# Nanobody design against CymR

The target was the HTH-type transcriptional regulator CymR from Atribacterota.

Target sequence: MKGIVSLSEASLLALHSMVLLAQHDSGPLTIKQMAEKTASSEAHLSKVMQRLAKINLVDSIRGPNGGFYLKNPIELVTLLDIYQAIEGPLEEGSCFNKNGVCPFKNCIFGGLIDKMRHEFRQYLSSKTLKDLVEKSQSDR

Starting nanobody, numbered sequentially along the chain: QLQLVESGGGLVQAGGSLRLSCTASGSPLMMGWFRQGPGKEREFVAVIMFSSDKTYYVDSVKGRFTISRDNAKNTLYLQMNSLKSEDTAVYYCAARRPGSRVRFYWGKGTRVTVSS

This is the structural model for those sequences.
């Protein structure tokens, strides 16, 4: 899904990992524990966790009782924060043609691409990690 | 850098009201309130999302507390009505500053005591 919305396997893994950490009350989770729960490789998960740590969404503690933990209140972390940590900024107003020259006075898509991108960004910024945790706990 | 100053705490009888204020010395992206009761961990109370103006509340305060902001004064408010003894806590303002890294700042807190 290039040029409109990008939603990679890494983004889904990041969202799942953040939910696991939010649900876990008894200390940090190790990469091994998280990889088992997400059915993912430890190598892939480690790269995802490094990206999340880079923007200060998670941190780690070393040692036998170590692992990853959330750095921020789950009510104040948006889905947009998590998405952009993996996919980069979700730009508004972009055209498919990134060289800045469009041969048409009016967009041939009638503004659809911008509307879709805007709606996606609005959704992600309006939802928090707490909302995501509540949905996963509702068992549907 | 980003400094938060709470005010408005005090002693109030059950059923009464208080209005907390939090003034930020910068341009925060979002603000909220947390509280820590005696012998308890700090818990979420309310937040306002500046990008959408959506508000979120912990269930125990819904219908009684209202979070709002005044952009002209860079001030966050928490109107607390129908106070209960369970609302007794130190109330902390929290804010998120601009930047690529997610980072939150905490005020020093203002004490609210609800007597029955």
């Amino acid at each position: 899904m290039k040029g409109i919305v990008s939603l990679s396997e890494a983004s889904l893994l990041a969202l799942h990992s953040m939910v696991l950490l939010a649900q876990h009350d008894s200390g940090p989770l190790t990469i091994k524990q998280m990889a088992e729960k997400t059915a993912s490789s430890e190598a892939h998960l480690s790269k995802v966790m490094q990206r999340l740590a880079k923007i200060n969404l998670v941190d780690s503690i070393r040692g036998p009782n170590g692992g990853f933990y959330l750095k921020n209140p789950i009510e104040l972390v948006t889905l947009l924060d998590i998405y952009q940590a993996i996919e980069g900024p979700l730009e508004e107003g972009s055209c498919f043609n990134k060289n800045g020259v469009c041969p048409f006075k009016n967009c041939i898509f009638g503004g659809l691409i911008d509307k879709m991108r805007h709606e996606f960004r609005q959704y992600l910024s309006s939802k928090t990690l707490k909302d995501l945790v509540e949905k996963s706990q509702s068992d549907r | 850098q980003l400094q938060l100053v709470e005010s408005g705490g005090g002693l109030v009888q059950a059923g009464g009201s208080l209005r907390l204020s939090c003034t930020a010395s910068g341009s925060p992206l979002m603000m909220g309130w947390f509280r820590q009761g005696p012998g308890k961990e700090r818990e979420f109370v309310a937040v306002i999302m500046f990008s959408s103006d959506k508000t979120y509340y912990v269930d125990s305060v819904k219908g009684r507390f209202t979070i709002s902001r005044d952009n002209a004064k860079n001030t966050l408010y928490l109107q607390m009505n129908s106070l209960k003894s369970e609302d007794t806590a130190v109330y902390y303002c929290a804010a998120r500053r601009p930047g690529s890294r997610v980072r939150f700042y905490w005020g020093k807190g203002t004490r609210v005591t609800v007597s029955s």

All structures and binding effects here were computational predictions, and none was measured experimentally.

1. R96K and V102Y together left predicted binding basically as it was. The binder's K96 kept the arginine's salt bridge to target D81 and added a hydrogen bond to the backbone of target L76. Y102 still lay against target L57 and D81, but traded the valine's backbone hydrogen bonds with I55 and N56 for packing and a hydrogen bond at N72. Binder S100 also reached target P89. These gains and losses may have cancelled, and the starting design remained the baseline.

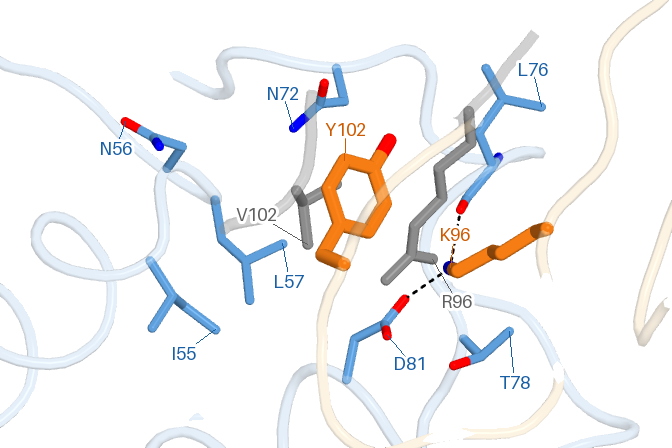
R96K and V102Y, with old side chains in gray, new ones in orange, and target residues including I55, N72, L76 and D81 in blue. Throughout, dashed lines are the polar contacts of just the one model drawn; the discussion ignores those that don't recur across predictions.

2. The binder bearing M49L and V102Y was predicted to stick to the target far better than the baseline. M49 had touched target T128, whereas the branched leucine met both S126 and T128. Y102 again gave up the bonds to target I55 and N56, this time resting against L57, N72 and D81 and hydrogen bonding to the L76 backbone. Elsewhere, binder L29 and S51 engaged target S125, and the backbone of G99 bonded to target Q84. The contrast with trial 1 suggested a role for the leucine, but neither change was tested alone. Both were carried forward.

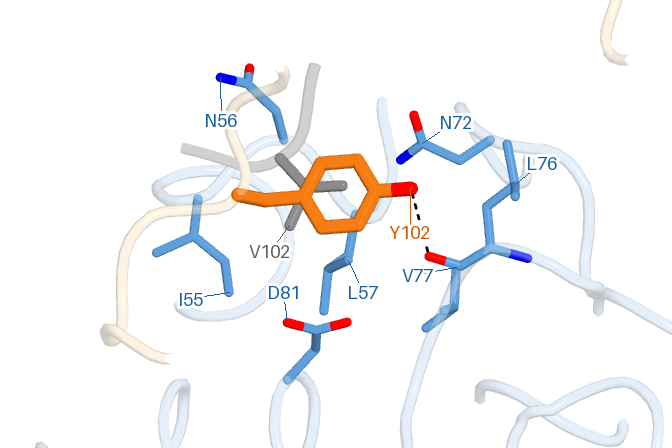
V102Y beside target I55, N56, L57, N72, L76, V77 and D81.

3. Applied to this binder, R96Y was predicted to be highly detrimental to binding. R96 had formed a salt bridge with target D81 and a hydrogen bond to the backbone of target L76. The variant could not be placed reliably on the target, so its contacts were unknown. A neutral tyrosine cannot supply the positive charge that paired with D81, which probably accounted for the loss. The change was dropped.

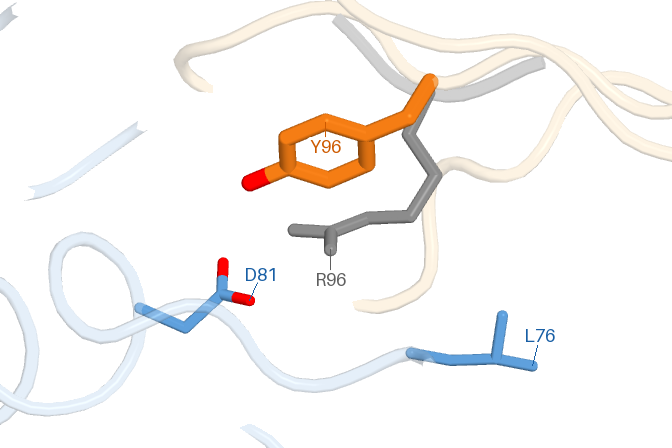
R96Y overlaid on the baseline pose, near target L76 and D81.

4. According to the structural model, Y56S with S100Y greatly decreased binding. Y56 had spread across target E75, T128, K130 and D131, hydrogen bonding to T128 and D131, while S100 had rested on target Q84. No dependable complex emerged for the variant. Serine keeps a hydroxyl but is probably too short to replace the ring at 56, although the added bulk at 100 could also have hurt. Neither change was kept.

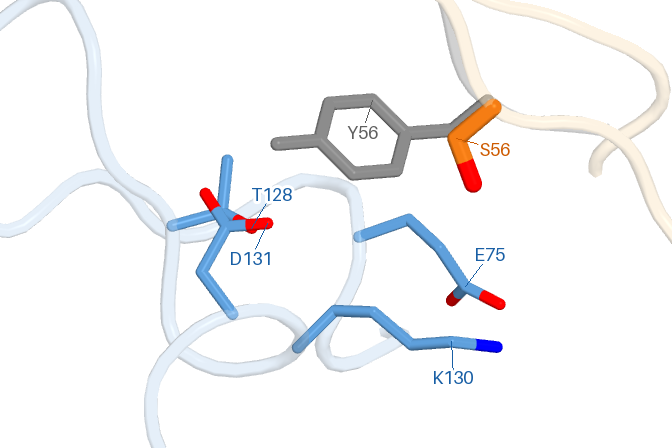
Y56S overlaid on the baseline pose, near target E75, T128, K130 and D131.

5. K54R and Y56Q together sharply reduced predicted binding. In the baseline, both binder residues converged on target D131, K54 through a salt bridge and Y56 through a hydrogen bond. The variant's position on the target was uncertain. Arginine preserves the positive charge, whereas glutamine lacks tyrosine's flat packing surface, so the missing ring seemed the likelier cause, though the two changes were not separated. The baseline stood.

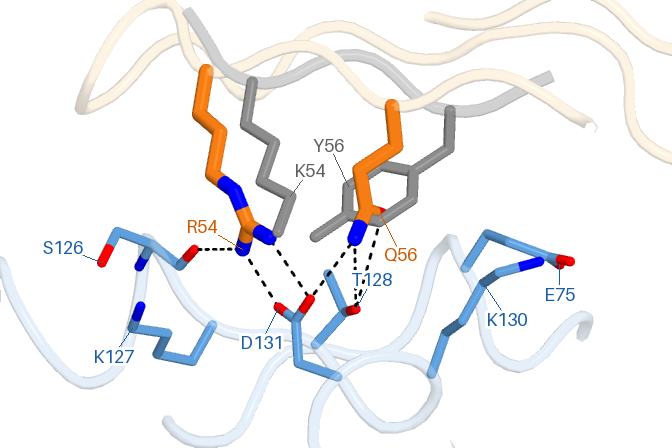
K54R and Y56Q beside target E75, S126, K127, T128, K130 and D131.

6. The binder bearing S52A and Y56M was expected to stick far worse than the baseline. S52 had only grazed target S126, so it had little direct contact to lose compared with Y56. No trustworthy binding geometry was found. A flexible methionine offers hydrophobic surface but neither the ring nor the hydroxyl, which may have made it a poor partner for target T128 and D131. Both changes were discarded.

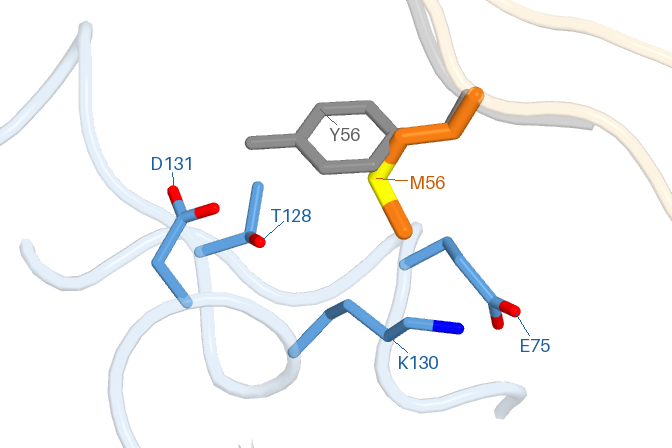
Y56M superimposed on the baseline pose, with target E75, T128, K130 and D131.

7. L49Q was predicted to be strongly detrimental to binding. L49 had sat against target S126 and T128, and the glutamine variant had no well-defined placement. Although those target residues are polar, their carbon atoms can support nonpolar packing. An amide in this spot may have shed its water without finding hydrogen bonds in return. Leucine was retained.

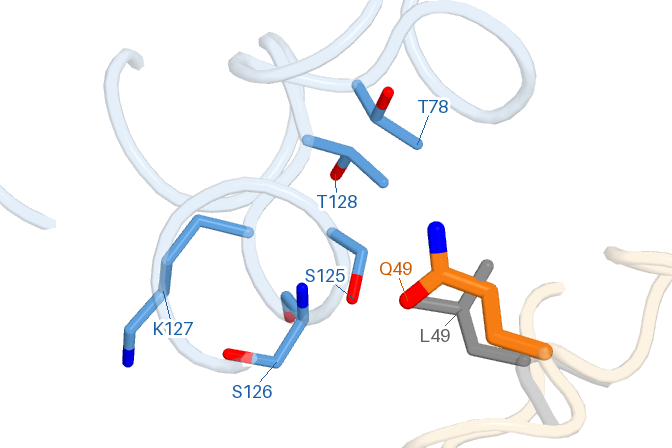
L49Q beside target T78, S125, S126, K127 and T128.

8. In the structural model, S51A increased binding to the target. S51 had hydrogen bonded to the backbone of target S125. Alanine lost that bond but nestled against S125 and S126, and the binder's neighbouring S52 made firmer contact with S126. A close-fitting methyl group was apparently worth more here than a hydroxyl, which could bond to water just as well when unbound. S51A joined the baseline.

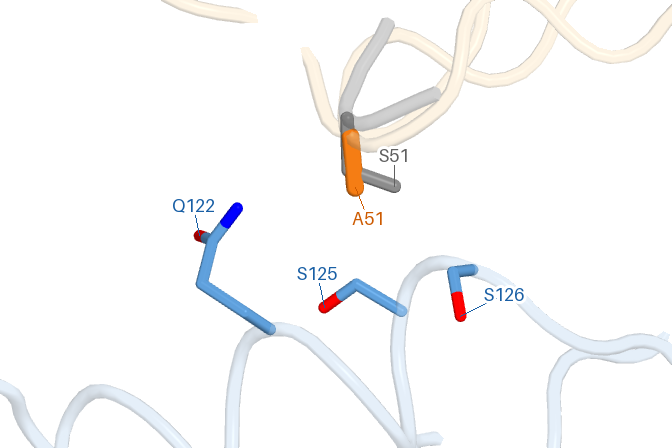
S51A beside target Q122, S125 and S126.

9. V47M and A51H together cut predicted binding by a large margin. M47 touched target L76, as the valine had. H51, however, only brushed target Q122 and S126, in place of alanine's close fit against S125 and S126. Binder L29 lost its contact with target T78, while Y102 gained one with target V77. Histidine may have been too large for its site, though the longer side chain at 47 could have contributed. The baseline was unchanged.

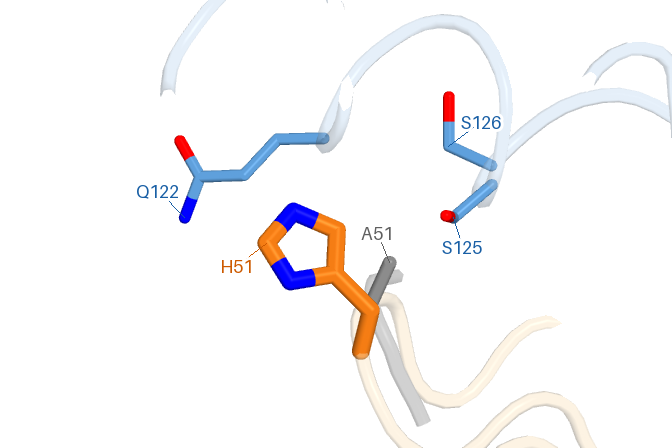
A51H beside target Q122, S125 and S126.

10. The binder bearing G99Y and S100H was predicted to stick about as well as the baseline. The backbone hydrogen bond from G99 to target Q84 gave way to glancing tyrosine contacts with Q84 and P89. H100 found no consistent partner, whereas the serine had touched Q84, and binder Y102 picked up target L76. This stretch of the binder's loop seemed to tolerate large side chains without profiting from them. The changes were not adopted.

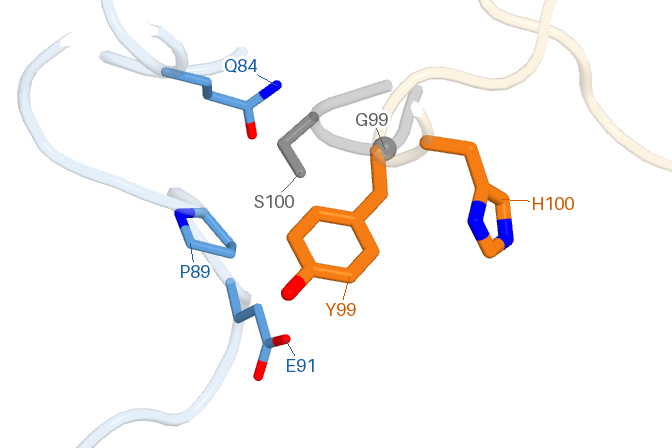
G99Y and S100H beside target Q84, P89 and E91.

11. Applied together, K54S and Y102V were predicted to be detrimental to binding. S54 lost the salt bridge to target D131 and merely skimmed S126. V102 touched only target N72, giving up the tyrosine's contacts with L57 and D81 and its bond to the L76 backbone, and it did not recover the starting valine's backbone bonds. Binder Y56 also lost its hydrogen bond to target T128, and S100 its contact with target Q84. Either shortened side chain could have been responsible, and neither was kept.

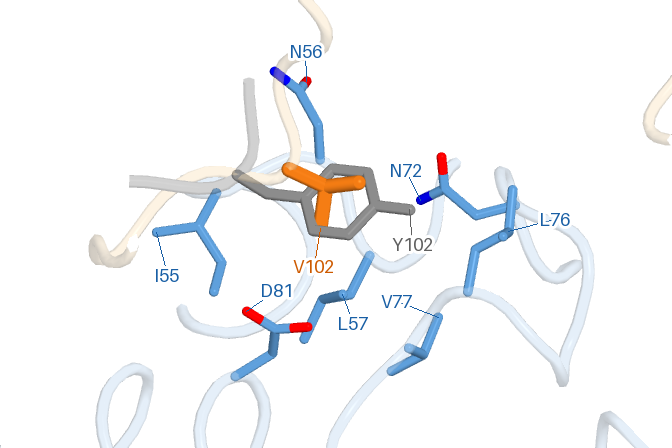
Y102V beside target I55, N56, L57, N72, L76, V77 and D81.

12. According to the model, Y56F with Y102F decreased binding. Each change removed only a hydroxyl. F56 stayed against target E75, T128 and K130 but lost the hydrogen bonds to T128 and D131. F102 lost the bond to target L76 and the contact with D81, although it lay against L57, N72, L76 and V77 and formed a backbone hydrogen bond with I55. With both rings still engaged, at least one hydroxyl probably mattered. Both tyrosines stayed.

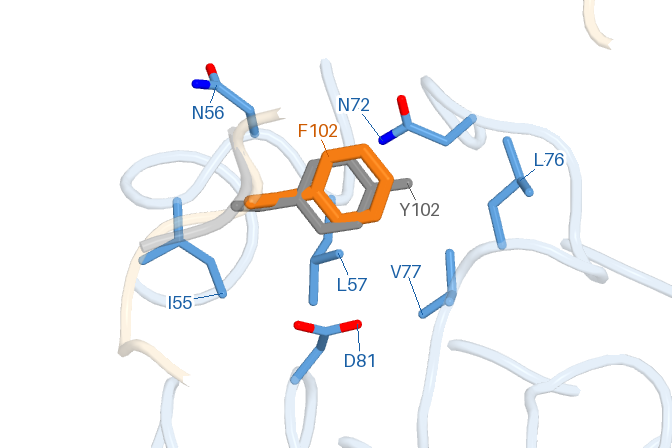
Y102F beside target I55, N56, L57, N72, L76, V77 and D81.

13. S100G basically left predicted binding where it was. The serine's contact with target Q84 was replaced by a faint one with I55, and binder Y102 gained packing against target L76. Taken with trial 10, this suggested that the side chain at 100 contributed little. The baseline kept its serine.

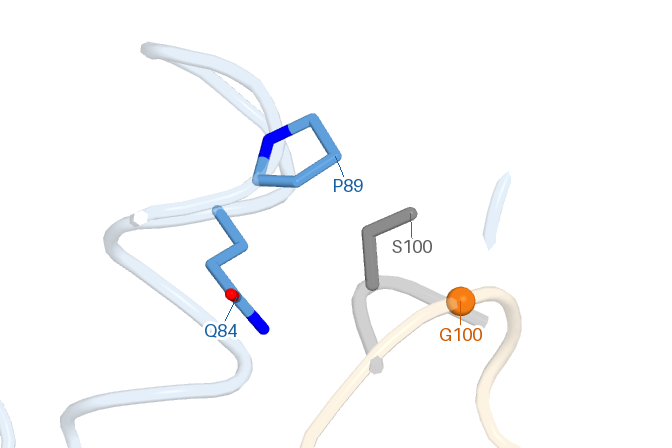
S100G beside target Q84 and P89.

14. The binder bearing K54F was predicted to hold the target far less well than the baseline. The change removed the lysine's salt bridge to target D131, and no reliable arrangement of the complex was obtained. As a single change, it showed that position 54 mattered in its own right, presumably because a nonpolar ring is a poor neighbour for a carboxylate. K54 was retained.

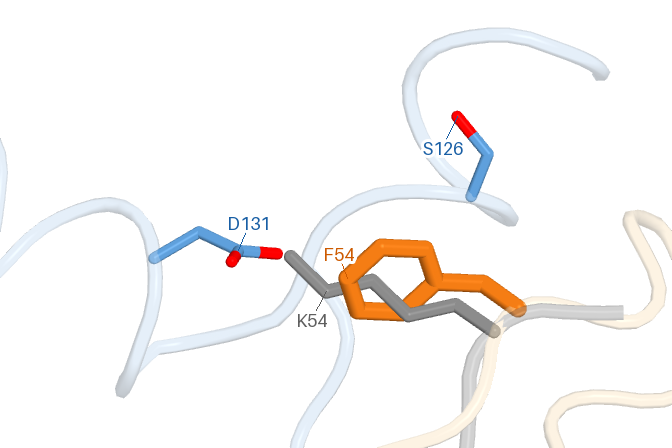
K54F beside target S126 and D131.

15. K54Y with R96K was predicted to be very harmful to binding. K54 and R96 had formed salt bridges with target D131 and D81 respectively, and the variant's placement was too uncertain to assign contacts. Lysine at 96 had preserved its bridge in trial 1, whereas an aromatic residue at 54 had fared badly in trial 14. The lost charge at 54 was therefore the more plausible cause. Neither change was carried forward.

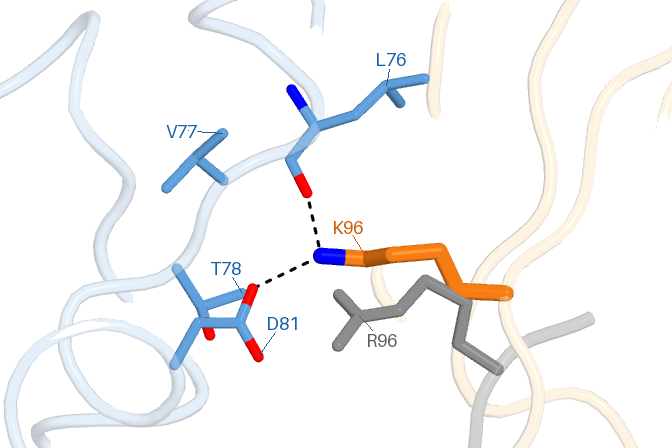
R96K beside target L76, V77, T78 and D81.

16. According to the structural model, S52N with G99D increased binding. N52 kept the serine's contact with target S126 and added a hydrogen bond to its backbone, plausibly thanks to the amide's longer reach. D99 made the same backbone hydrogen bond to target Q84 as glycine had, with no salt bridge from its new charge. Binder Y102 also settled against target L76 and V77. The added bond at 52 offered the most direct explanation, but it was not isolated. Both changes entered the baseline.

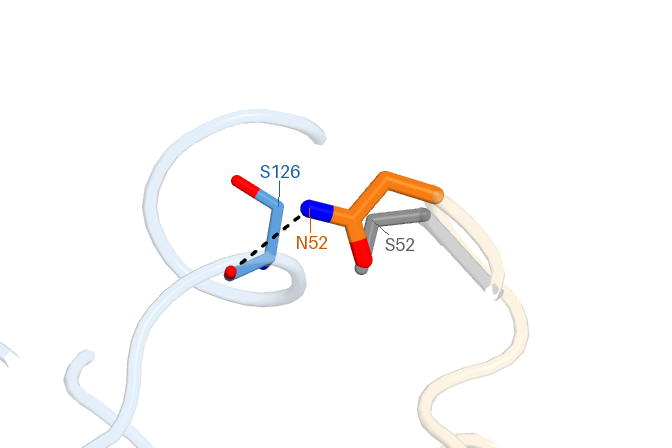
S52N beside target S126.

17. L49E and P98E together severely reduced predicted binding. L49 had lain against target S126 and T128, and the backbone of P98 had hydrogen bonded to target R121. The variant gave no credible bound structure, so there was no evidence that E98 paired with that arginine. Like glutamine in trial 7, glutamate was probably too polar for position 49, though losing the rigid proline may also have loosened its loop. Both changes were dropped.

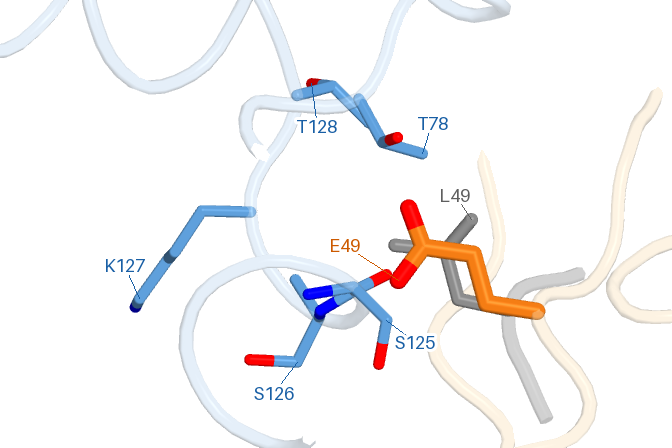
L49E beside target T78, S125, S126, K127 and T128.

The best design overall came from trial 16 and carried M49L, S51A, S52N, G99D and V102Y. It was predicted to bind far better than the starting nanobody, and its interface was modelled with confidence.

Final sequence: QLQLVESGGGLVQAGGSLRLSCTASGSPLMMGWFRQGPGKEREFVAVILFANDKTYYVDSVKGRFTISRDNAKNTLYLQMNSLKSEDTAVYYCAARRPDSRYRFYWGKGTRVTVSS

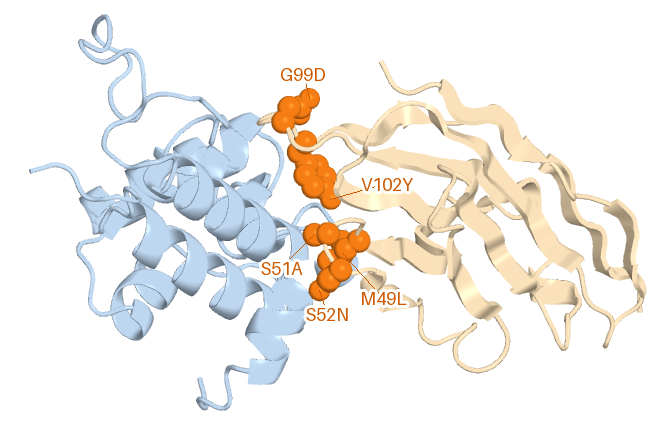
The final complex, with the target in pale blue, the binder in pale orange, and side chains that differ from the start as orange spheres.

The predictions favored a binder that covered target L76 with nonpolar side chains, here M30, F34, F44, V47 and F104, although only V47 among these was varied. Next to them, the best designs had a tyrosine at 102, combining a broad ring with a hydrogen bond to the L76 backbone. Positive side chains were favored at binder positions 54 and 96, opposite target D131 and D81. So was tyrosine at 56, which supplied both packing and hydrogen bonds around target T128 and D131.

Along target S125 to T128, the predictions favored a close fit from the binder: nonpolar leucine at 49, small alanine at 51 and, less certainly, a hydrogen-bonding asparagine at 52. Binder positions 99 and 100 were more permissive. The changes to avoid were polar or charged residues at 49, aromatic residues in place of the charges at 54 and 96 and, judging only from paired changes, extra bulk at 51 or the loss of Y56.